Review of nanobody variants against a YjgF-like protein

The target was a YjgF-like protein with this sequence: MSSKIVVYTRKAPAPLPVYSQAITANGVVYCSGSIALDPQTDNLIPGDIKAHAKQCIENLSAVLEGAGSSLEKVVKVNVYLSDMADFEDMNEVYSTYWGSKKPCRTCVAVKTLPLNTDIEIDCIAVL

The starting nanobody, numbered sequentially along its chain, was: QVQLQESGGGLVQPGGSLRLSCAASGFTANTYSMSWVRQAPGEGREWVSSIRLRTGDTFYAKSVKGRFTIARDNVKNTLYLLMDSLKSDDTAVYYCAKIEGYYGEKRTSWGQGTQVTVSS

Structure prediction before any mutation:
């Protein structure tokens, strides 16, 4: 019987009632998508795509640490933008988080993101 | 429609204490946090404190940490803000806010506010 473990940390934005911040199962961490919420207030932070990308990745980092993992153990990242015009600015921030063993990535533009924000990021990591 | 009613404000001397109350009716399954926000004359709204309803986790702005305490009475559906060591800078209208989420959409409901005045 495979076990799945609900991850919760106060250091990342609260999940909505219908999902978890992350689930671990079979040595893998599956993180919910993160938008640029401030973990203390649960409001979108002000700023541009760069500020928002940073906050998304920092929120995922907090969830991963709460699961017993880390950004270094991420194997897959999905980036969802409201507009591909933001791709280069997003990459400028993104590239500061992974060095030589970069996770694989999908980046696409979508019609609408939660709260009409400009970026959402999710990831999968190993324990 | 959920109604939020703040009370407990008033005039207090520096160093004094107050307890604010926020009576909330009609919590839904989508309500996941509540907060206190204040607005001084001529200023924007400033977040003060939040509590996550499911976990009990609490958060405080640096300006009030160690002096203010947020607490909730789950039986009465009442949110409290215990304010100690009050300063003139704490003079503001204090609002209770309820935060609900559904399908990634976040909605905030506000009370009418209660005035706190700290005499200089």
């Amino acid at each position: 019987m495979s076990s799945k473990i609900v991850v919760y940390t106060r250091k990342a934005p609260a999940p909505l009632p219908v999902y978890s911040q992350a689930i671990t199962a079979n040595g893998v961490v599956y993180c919910s998508g993160s938008i640029a919420l401030d973990p203390q207030t649960d409001n979108l932070i002000p700023g541009d795509i760069k500020a928002h990308a940073k906050q998304c990745i920092e929120n995922l980092s907090a969830v991963l640490e709460g699961a017993g993992s880390s950004l270094e153990k991420v194997v897959k990242v999905n980036v969802y933008l409201s507009d591909m015009a933001d791709f280069e600015d997003m990459n400028e921030v993104y590239s500061t988080y992974w060095g030589s063993k970069k996770p694989c990535r999908t980046c696409v533009a979508v019609k609408t993101l939660p709260l009409n924000t400009d970026i959402e990021i999710d990831c999968i990591a190993v324990l | 429609q959920v109604q939020l009613q703040e009370s407990g404000g008033g005039l207090v001397q520096p160093g004094g204490s107050l307890r604010l109350s926020c009576a909330a009716s009609g919590f839904t399954a989508n309500t996941y946090s509540m907060s206190w926000v204040r607005q001084a004359p001529g200023e924007g709204r400033e977040w003060v404190s939040s509590i996550r309803l499911r976990t009990g986790d609490t958060f405080y702005a640096k300006s009030v940490k160690g002096r203010f305490t947020i607490a909730r009475d789950n039986v009465k559906n009442t949110l409290y803000l215990l304010m100690d060591s009050l300063k003139s800078d704490d003079t503001a209208v204090y609002y209770c806010a309820k935060i609900e989420g559904y399908y990634g959409e976040k909605r905030t409901s506000w009370g009418q506010g209660t005035q706190v005045t700290v005499s200089s």

Every structure and binding outcome described here came from prediction, and none from measurement.

The first candidate carried p.Gly104Leu in the binder's CDR3, where glycine had only brushed target Leu16, Pro114 and Leu115. The modelled interface improved, and this became the current lead. Leucine itself made just light contact with target Thr112, Leu113 and Leu115, but binder Tyr103 gained a backbone-to-backbone hydrogen bond with target Leu115, and binder Tyr32 settled against target Pro17. Replacing a flexible glycine may have favored a loop shape that suited the target.

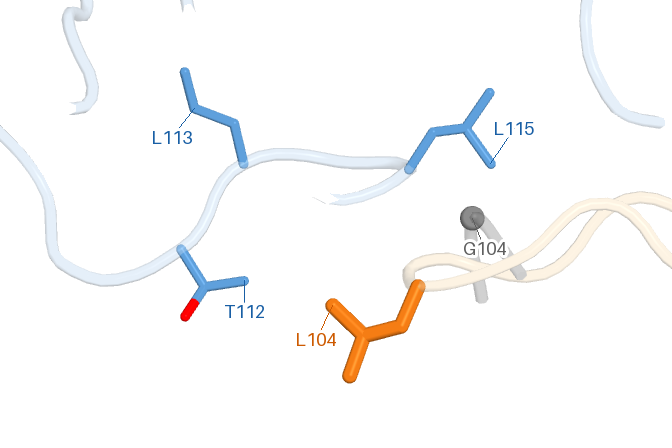
The p.Gly104Leu site is shown with the old binder laid onto the new pose, the old residue in gray, the new in orange, and target Thr112, Leu113 and Leu115 in blue. In every panel, a dashed line is a polar contact in that particular model; the text follows the consensus of the predictions, so the two can differ.

With Leu104 carried forward, p.Phe59Met replaced a CDR2 ring that lay against target Arg10 and Gln40. Predicted binding was greatly reduced, and the lead was kept. No reliable binding arrangement emerged. Methionine is hydrophobic too, but it probably could not supply the flat, rigid surface on which long polar side chains can rest.

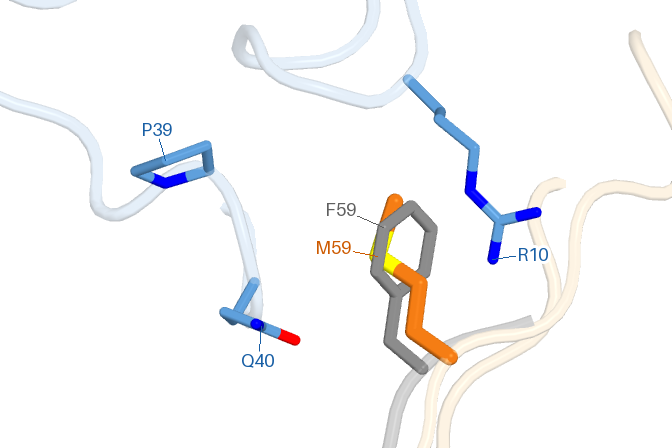
The p.Phe59Met mutation is shown with target Arg10, Pro39 and Gln40.

The mutation p.Arg52Asn changed a CDR2 arginine that, in the current lead, hydrogen-bonded to target Tyr8 and the backbones of Ala12 and Pro39, rested on Ala14 and formed a salt bridge with Asp42. This candidate was predicted to bind far more weakly and was dropped. Its position on the target was uncertain. Asparagine can donate hydrogen bonds, but presumably lacked the reach and charge to join these separate target loops.

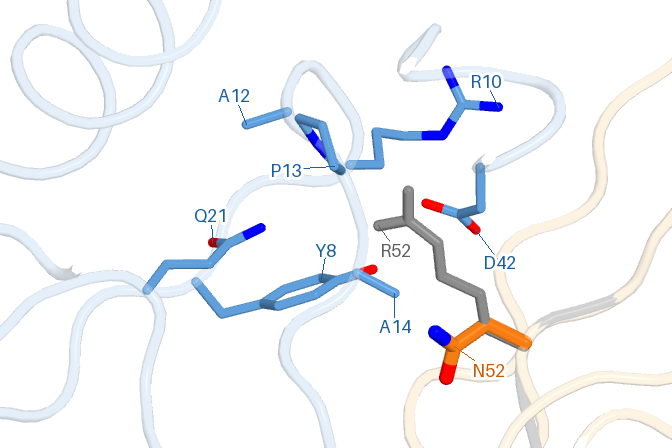
The p.Arg52Asn variant is laid onto the lead's pose beside target Tyr8, Arg10, Ala12, Pro13, Ala14, Gln21 and Asp42.

At the same position, p.Arg52Ser exchanged the arginine that reached the target backbone at Ala12 and Pro39 for a small hydroxyl side chain. The modelled interface deteriorated sharply, so Arg52 stayed. The variant could not be placed with confidence. Serine was unlikely to crowd anything, which suggested that losing arginine's interactions was damaging in itself.

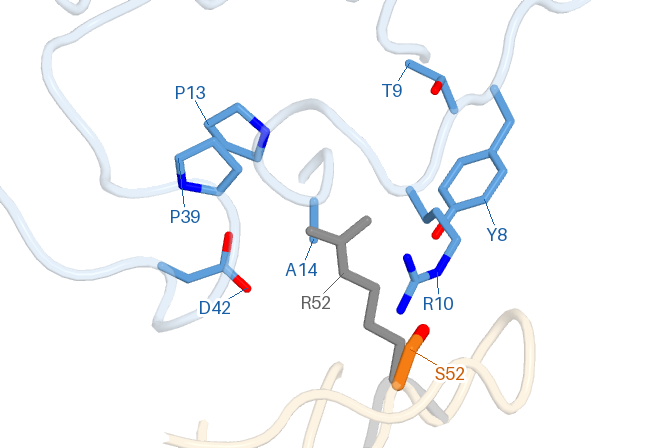
Target Tyr8, Thr9, Arg10, Pro13, Ala14, Pro39 and Asp42 surround p.Arg52Ser, superimposed on the lead's pose.

Next, p.Arg52Asp reversed the charge of the binder residue paired with target Asp42. It was predicted to be very harmful and was not retained. There was no dependable complex to inspect. A carboxylate could have been repelled by Asp42 and by backbone carbonyls, although the neutral replacements showed that repulsion was not needed to explain the loss.

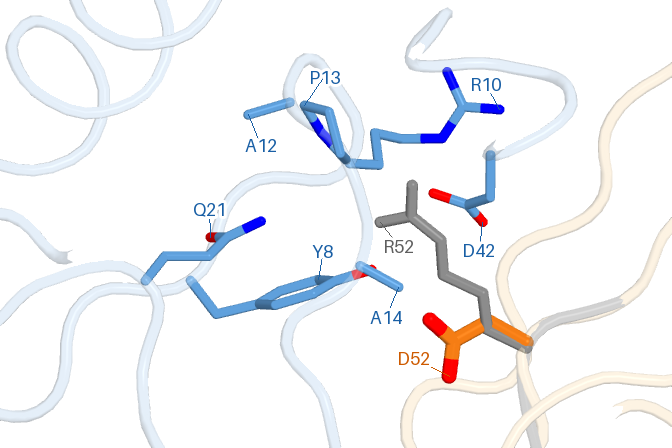
The p.Arg52Asp variant is overlaid on the lead's pose with target Tyr8, Arg10, Ala12, Pro13, Ala14, Gln21 and Asp42.

Further along CDR2, p.Asp57Gln replaced an aspartate that hydrogen-bonded to target Tyr8, formed a salt bridge with Arg10 and lay against both. Predicted binding was much reduced, leaving the lead as it was. The prediction settled on no trustworthy pose. Glutamine is neutral and one carbon longer, so it probably gave up the charge pairing and may also have misplaced the hydrogen bond.

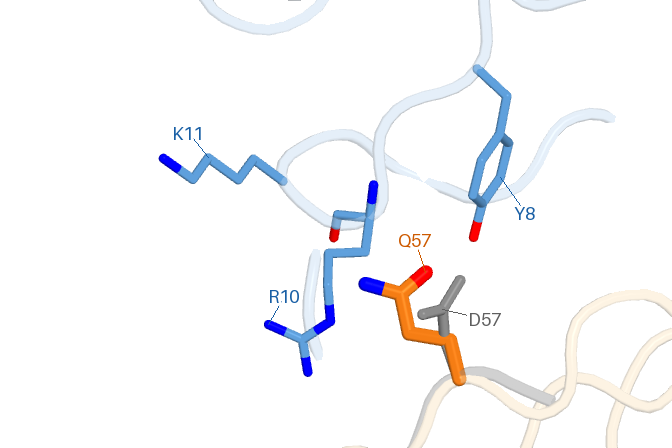
Target Tyr8, Arg10 and Lys11 are drawn near p.Asp57Gln, placed on the lead's pose.

The candidate with p.Phe59Gln put a polar amide in place of the binder ring touching target Arg10 and Gln40. The change was expected to reduce affinity severely and was set aside. Its contacts could not be assigned reliably. Together with the methionine result, this suggested that a flexible chain, polar or not, was a poor substitute for the aromatic face.

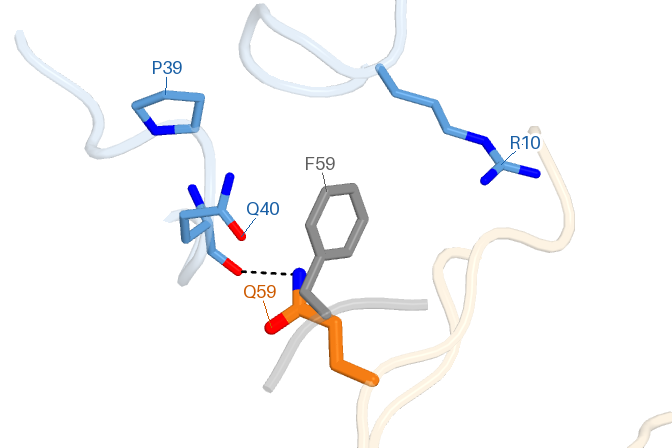
The p.Phe59Gln mutation appears beside target Arg10, Pro39 and Gln40.

With p.Arg52Ile, a branched hydrocarbon replaced the arginine that covered target Ala14 and bonded to the surrounding loops. Far weaker binding was predicted, and the lead was unchanged. No convincing docked arrangement was found. Isoleucine might suit an alanine neighbor, but its side chain could make none of arginine's hydrogen bonds, which was the likely difficulty.

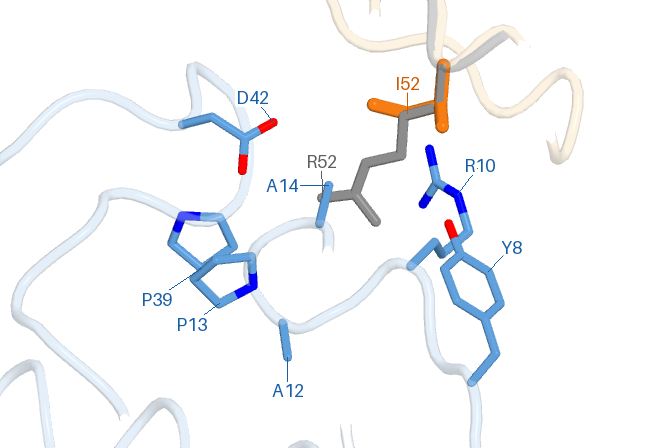
The p.Arg52Ile variant is set onto the lead's pose among target Tyr8, Arg10, Ala12, Pro13, Ala14, Pro39 and Asp42.

The mutation p.Arg52Phe placed an aromatic ring where arginine had linked target Tyr8, Ala12, Pro39 and Asp42. The modelled interface deteriorated greatly, and the candidate was discarded. Its binding mode remained unresolved. Bulk and flatness were apparently insufficient, as this site seemed to depend on a long side chain ending in positively charged hydrogen-bond donors.

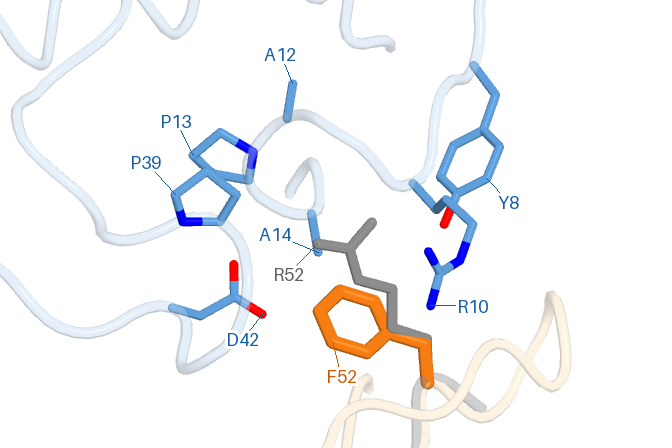
Target Tyr8, Arg10, Ala12, Pro13, Ala14, Pro39 and Asp42 frame p.Arg52Phe, laid onto the lead's pose.

In CDR3, p.Lys106Thr replaced a lysine that hydrogen-bonded to target Asn43 and the backbone of Asp42. Predicted binding was reduced, and Lys106 was kept. Threonine leaned on target Leu115 instead, while binder Tyr103 lost its backbone bond to that leucine and binder Tyr32 lost contact with target Pro17. Both interactions had arrived with Leu104, so the branched side chain may have disturbed the same loop arrangement.

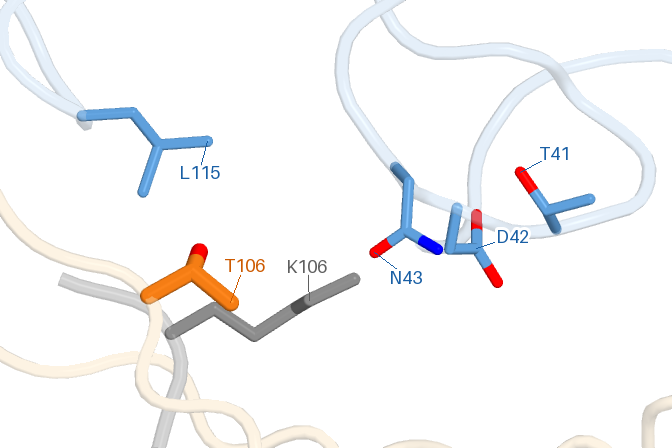
The p.Lys106Thr mutation is shown with target Thr41, Asp42, Asn43 and Leu115.

The next candidate, p.Asp57Arg, put a positive charge where the binder's aspartate had engaged target Tyr8 and Arg10. It was predicted to bind much more weakly and went no further. The complex could not be modelled with confidence. Facing one arginine with another was probably unfavorable, but the loss shared with the glutamine variant was that of a short, acidic partner for Arg10.

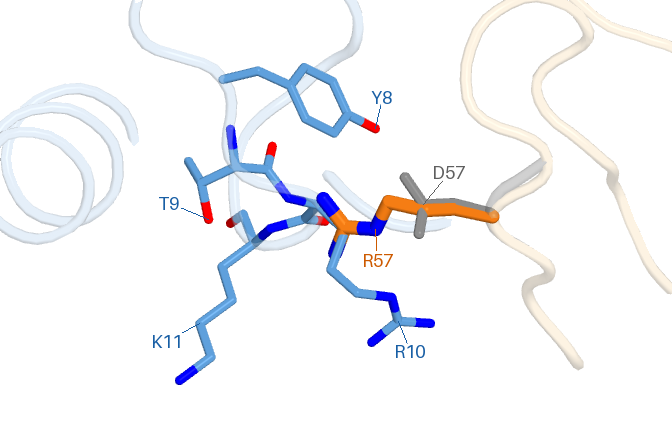
The p.Asp57Arg variant is superimposed on the lead's pose near target Tyr8, Thr9, Arg10 and Lys11.

With p.Lys106Ser, the binder lysine bonded to target Asp42 and Asn43 became a serine. Predicted binding was essentially unchanged, and the current lead stood. Serine made no persistent contact with the target, so the lysine's hydrogen bonds appeared dispensable. The earlier threonine penalty therefore more likely arose from threonine itself than from removing lysine.

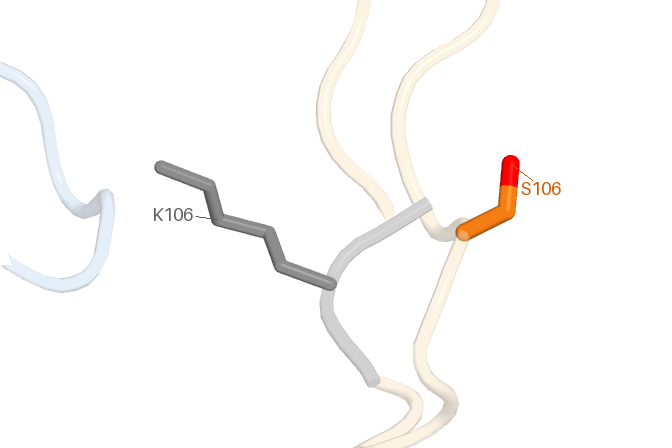
The p.Lys106Ser site is shown with the old binder laid onto the new pose and no target residue close enough to draw.

The mutation p.Ser50Asp changed a CDR2 serine that only grazed target Gln40. It was predicted to be highly harmful, and serine was retained. No credible pose was available to show why. A larger, charged group may have lacked room here, or brought negative charge too near target Asp42. Light contact evidently did not mean that a position was free to vary.

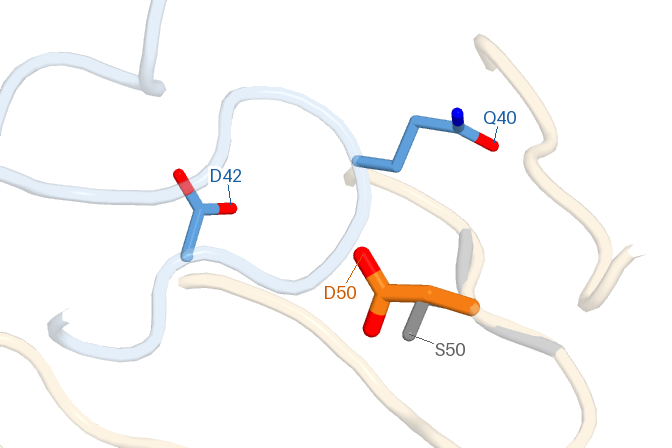
Target Gln40 and Asp42 are drawn beside p.Ser50Asp, overlaid on the lead's pose.

Back in CDR3, p.Gly101Met added a side chain where glycine had made only glancing contact with target Leu16. The mutation was expected to enhance affinity, and it joined Leu104 in the current lead. Methionine nestled against target Leu16 and Leu115, plausibly filling a hydrophobic gap. Elsewhere, binder Tyr32 gained a hydrogen bond to the backbone of target Ala14 while leaving Pro17, binder Ser33 bonded to target Asp42, and binder Arg52 came against target Arg10. Some of the benefit may have come from this wider adjustment.

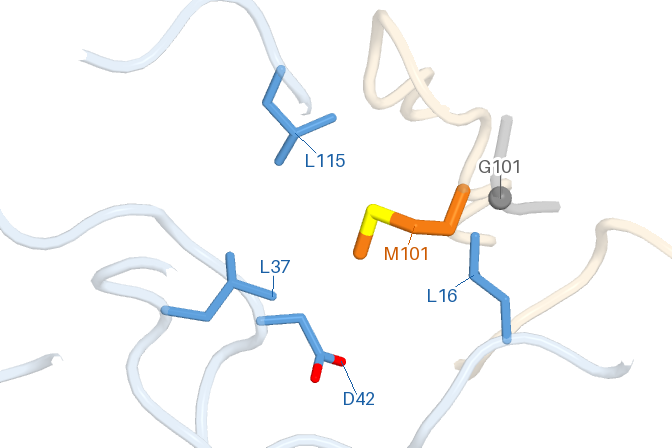
The p.Gly101Met mutation is shown among target Leu16, Leu37, Asp42 and Leu115.

On that background, p.Leu104Ile altered the branching of a binder residue that lightly touched target Thr112, Leu113, Leu115 and Asn116. The swap was predicted to be harmless but offered no clear gain, so leucine stayed. Isoleucine skimmed only target Leu115, and binder Asp57 no longer packed against target Tyr8. This tolerance fitted the idea that position 104 acted more through loop shape than through a precise side-chain fit.

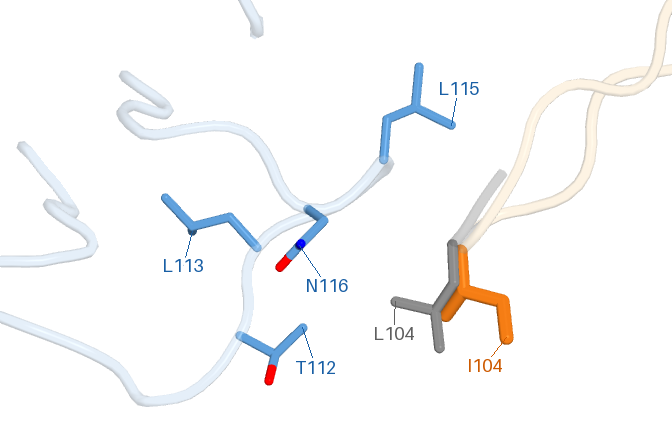
The p.Leu104Ile mutation appears with target Thr112, Leu113, Leu115 and Asn116.

In p.Phe59Ala, a methyl group replaced the binder side chain lying against target Arg10 and Gln40. The modelled interface deteriorated severely, and Phe59 was kept. The nanobody had no well-defined placement. Even with Met101 present, the added CDR3 packing apparently could not make up for the missing ring.

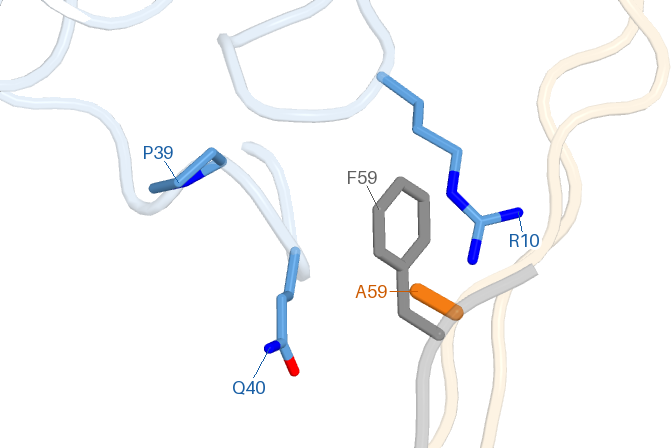
Target Arg10, Pro39 and Gln40 are drawn around p.Phe59Ala.

The candidate with p.Thr55Tyr changed a CDR2 threonine that hydrogen-bonded to target Tyr8 and rested against it. It was predicted to bind more tightly and became the current lead. Tyrosine gave up the hydrogen bond but kept the packing on Tyr8 and extended it to target Ala14 and Pro15. Aromatic rings often sit well against proline, and the broader nonpolar contact probably outweighed the lost bond.

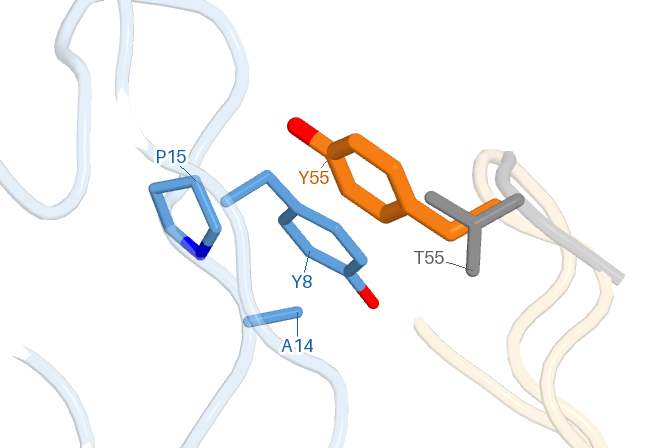
The p.Thr55Tyr mutation is shown with target Tyr8, Ala14 and Pro15.

The best design overall carried p.Thr55Tyr + p.Gly101Met + p.Gly104Leu. It was predicted to bind far more tightly than the starting nanobody, and its interface was modelled with confidence.

Its sequence was: QVQLQESGGGLVQPGGSLRLSCAASGFTANTYSMSWVRQAPGEGREWVSSIRLRYGDTFYAKSVKGRFTIARDNVKNTLYLLMDSLKSDDTAVYYCAKIEMYYLEKRTSWGQGTQVTVSS

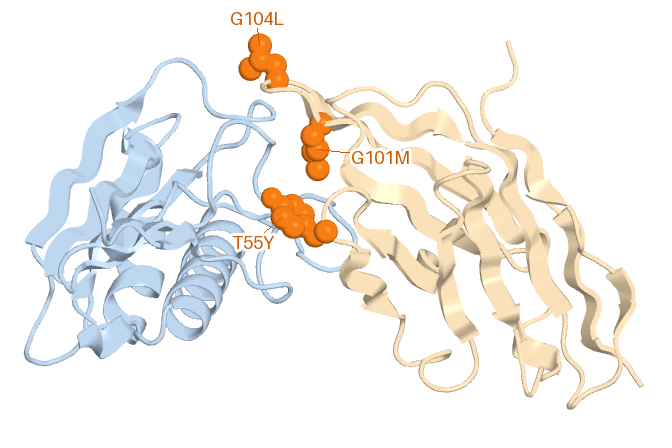
The whole final complex is shown with the target in pale blue, the binder in pale orange and the side chains that differ from the start as orange spheres.

Against these target loops, the predictions favored keeping three binder residues in CDR2: Arg52 to donate hydrogen bonds to target Tyr8 and the Ala12 and Pro39 backbones, Asp57 to pair with target Arg10, and Phe59 to offer an aromatic face to target Arg10 and Gln40. Every replacement tried at these positions greatly reduced predicted binding, although glutamate at 57 and other aromatics at 59 went untested. Binder Tyr32, Ser33, Trp47, Thr58 and Tyr103 also contacted the target but were never varied.

Around that core, the predictions favored larger, mostly nonpolar side chains: tyrosine at 55 over target Tyr8, Ala14 and Pro15, methionine at 101 against target Leu16 and, in the best design, Leu37, and leucine or isoleucine at 104, with the backbone of binder Tyr103 bonded to target Leu115. Binder position 106 accepted lysine or serine. The predictions argued against threonine at 106, aspartate in place of the small Ser50, and giving up the charges at 52 and 57 or the ring at 59.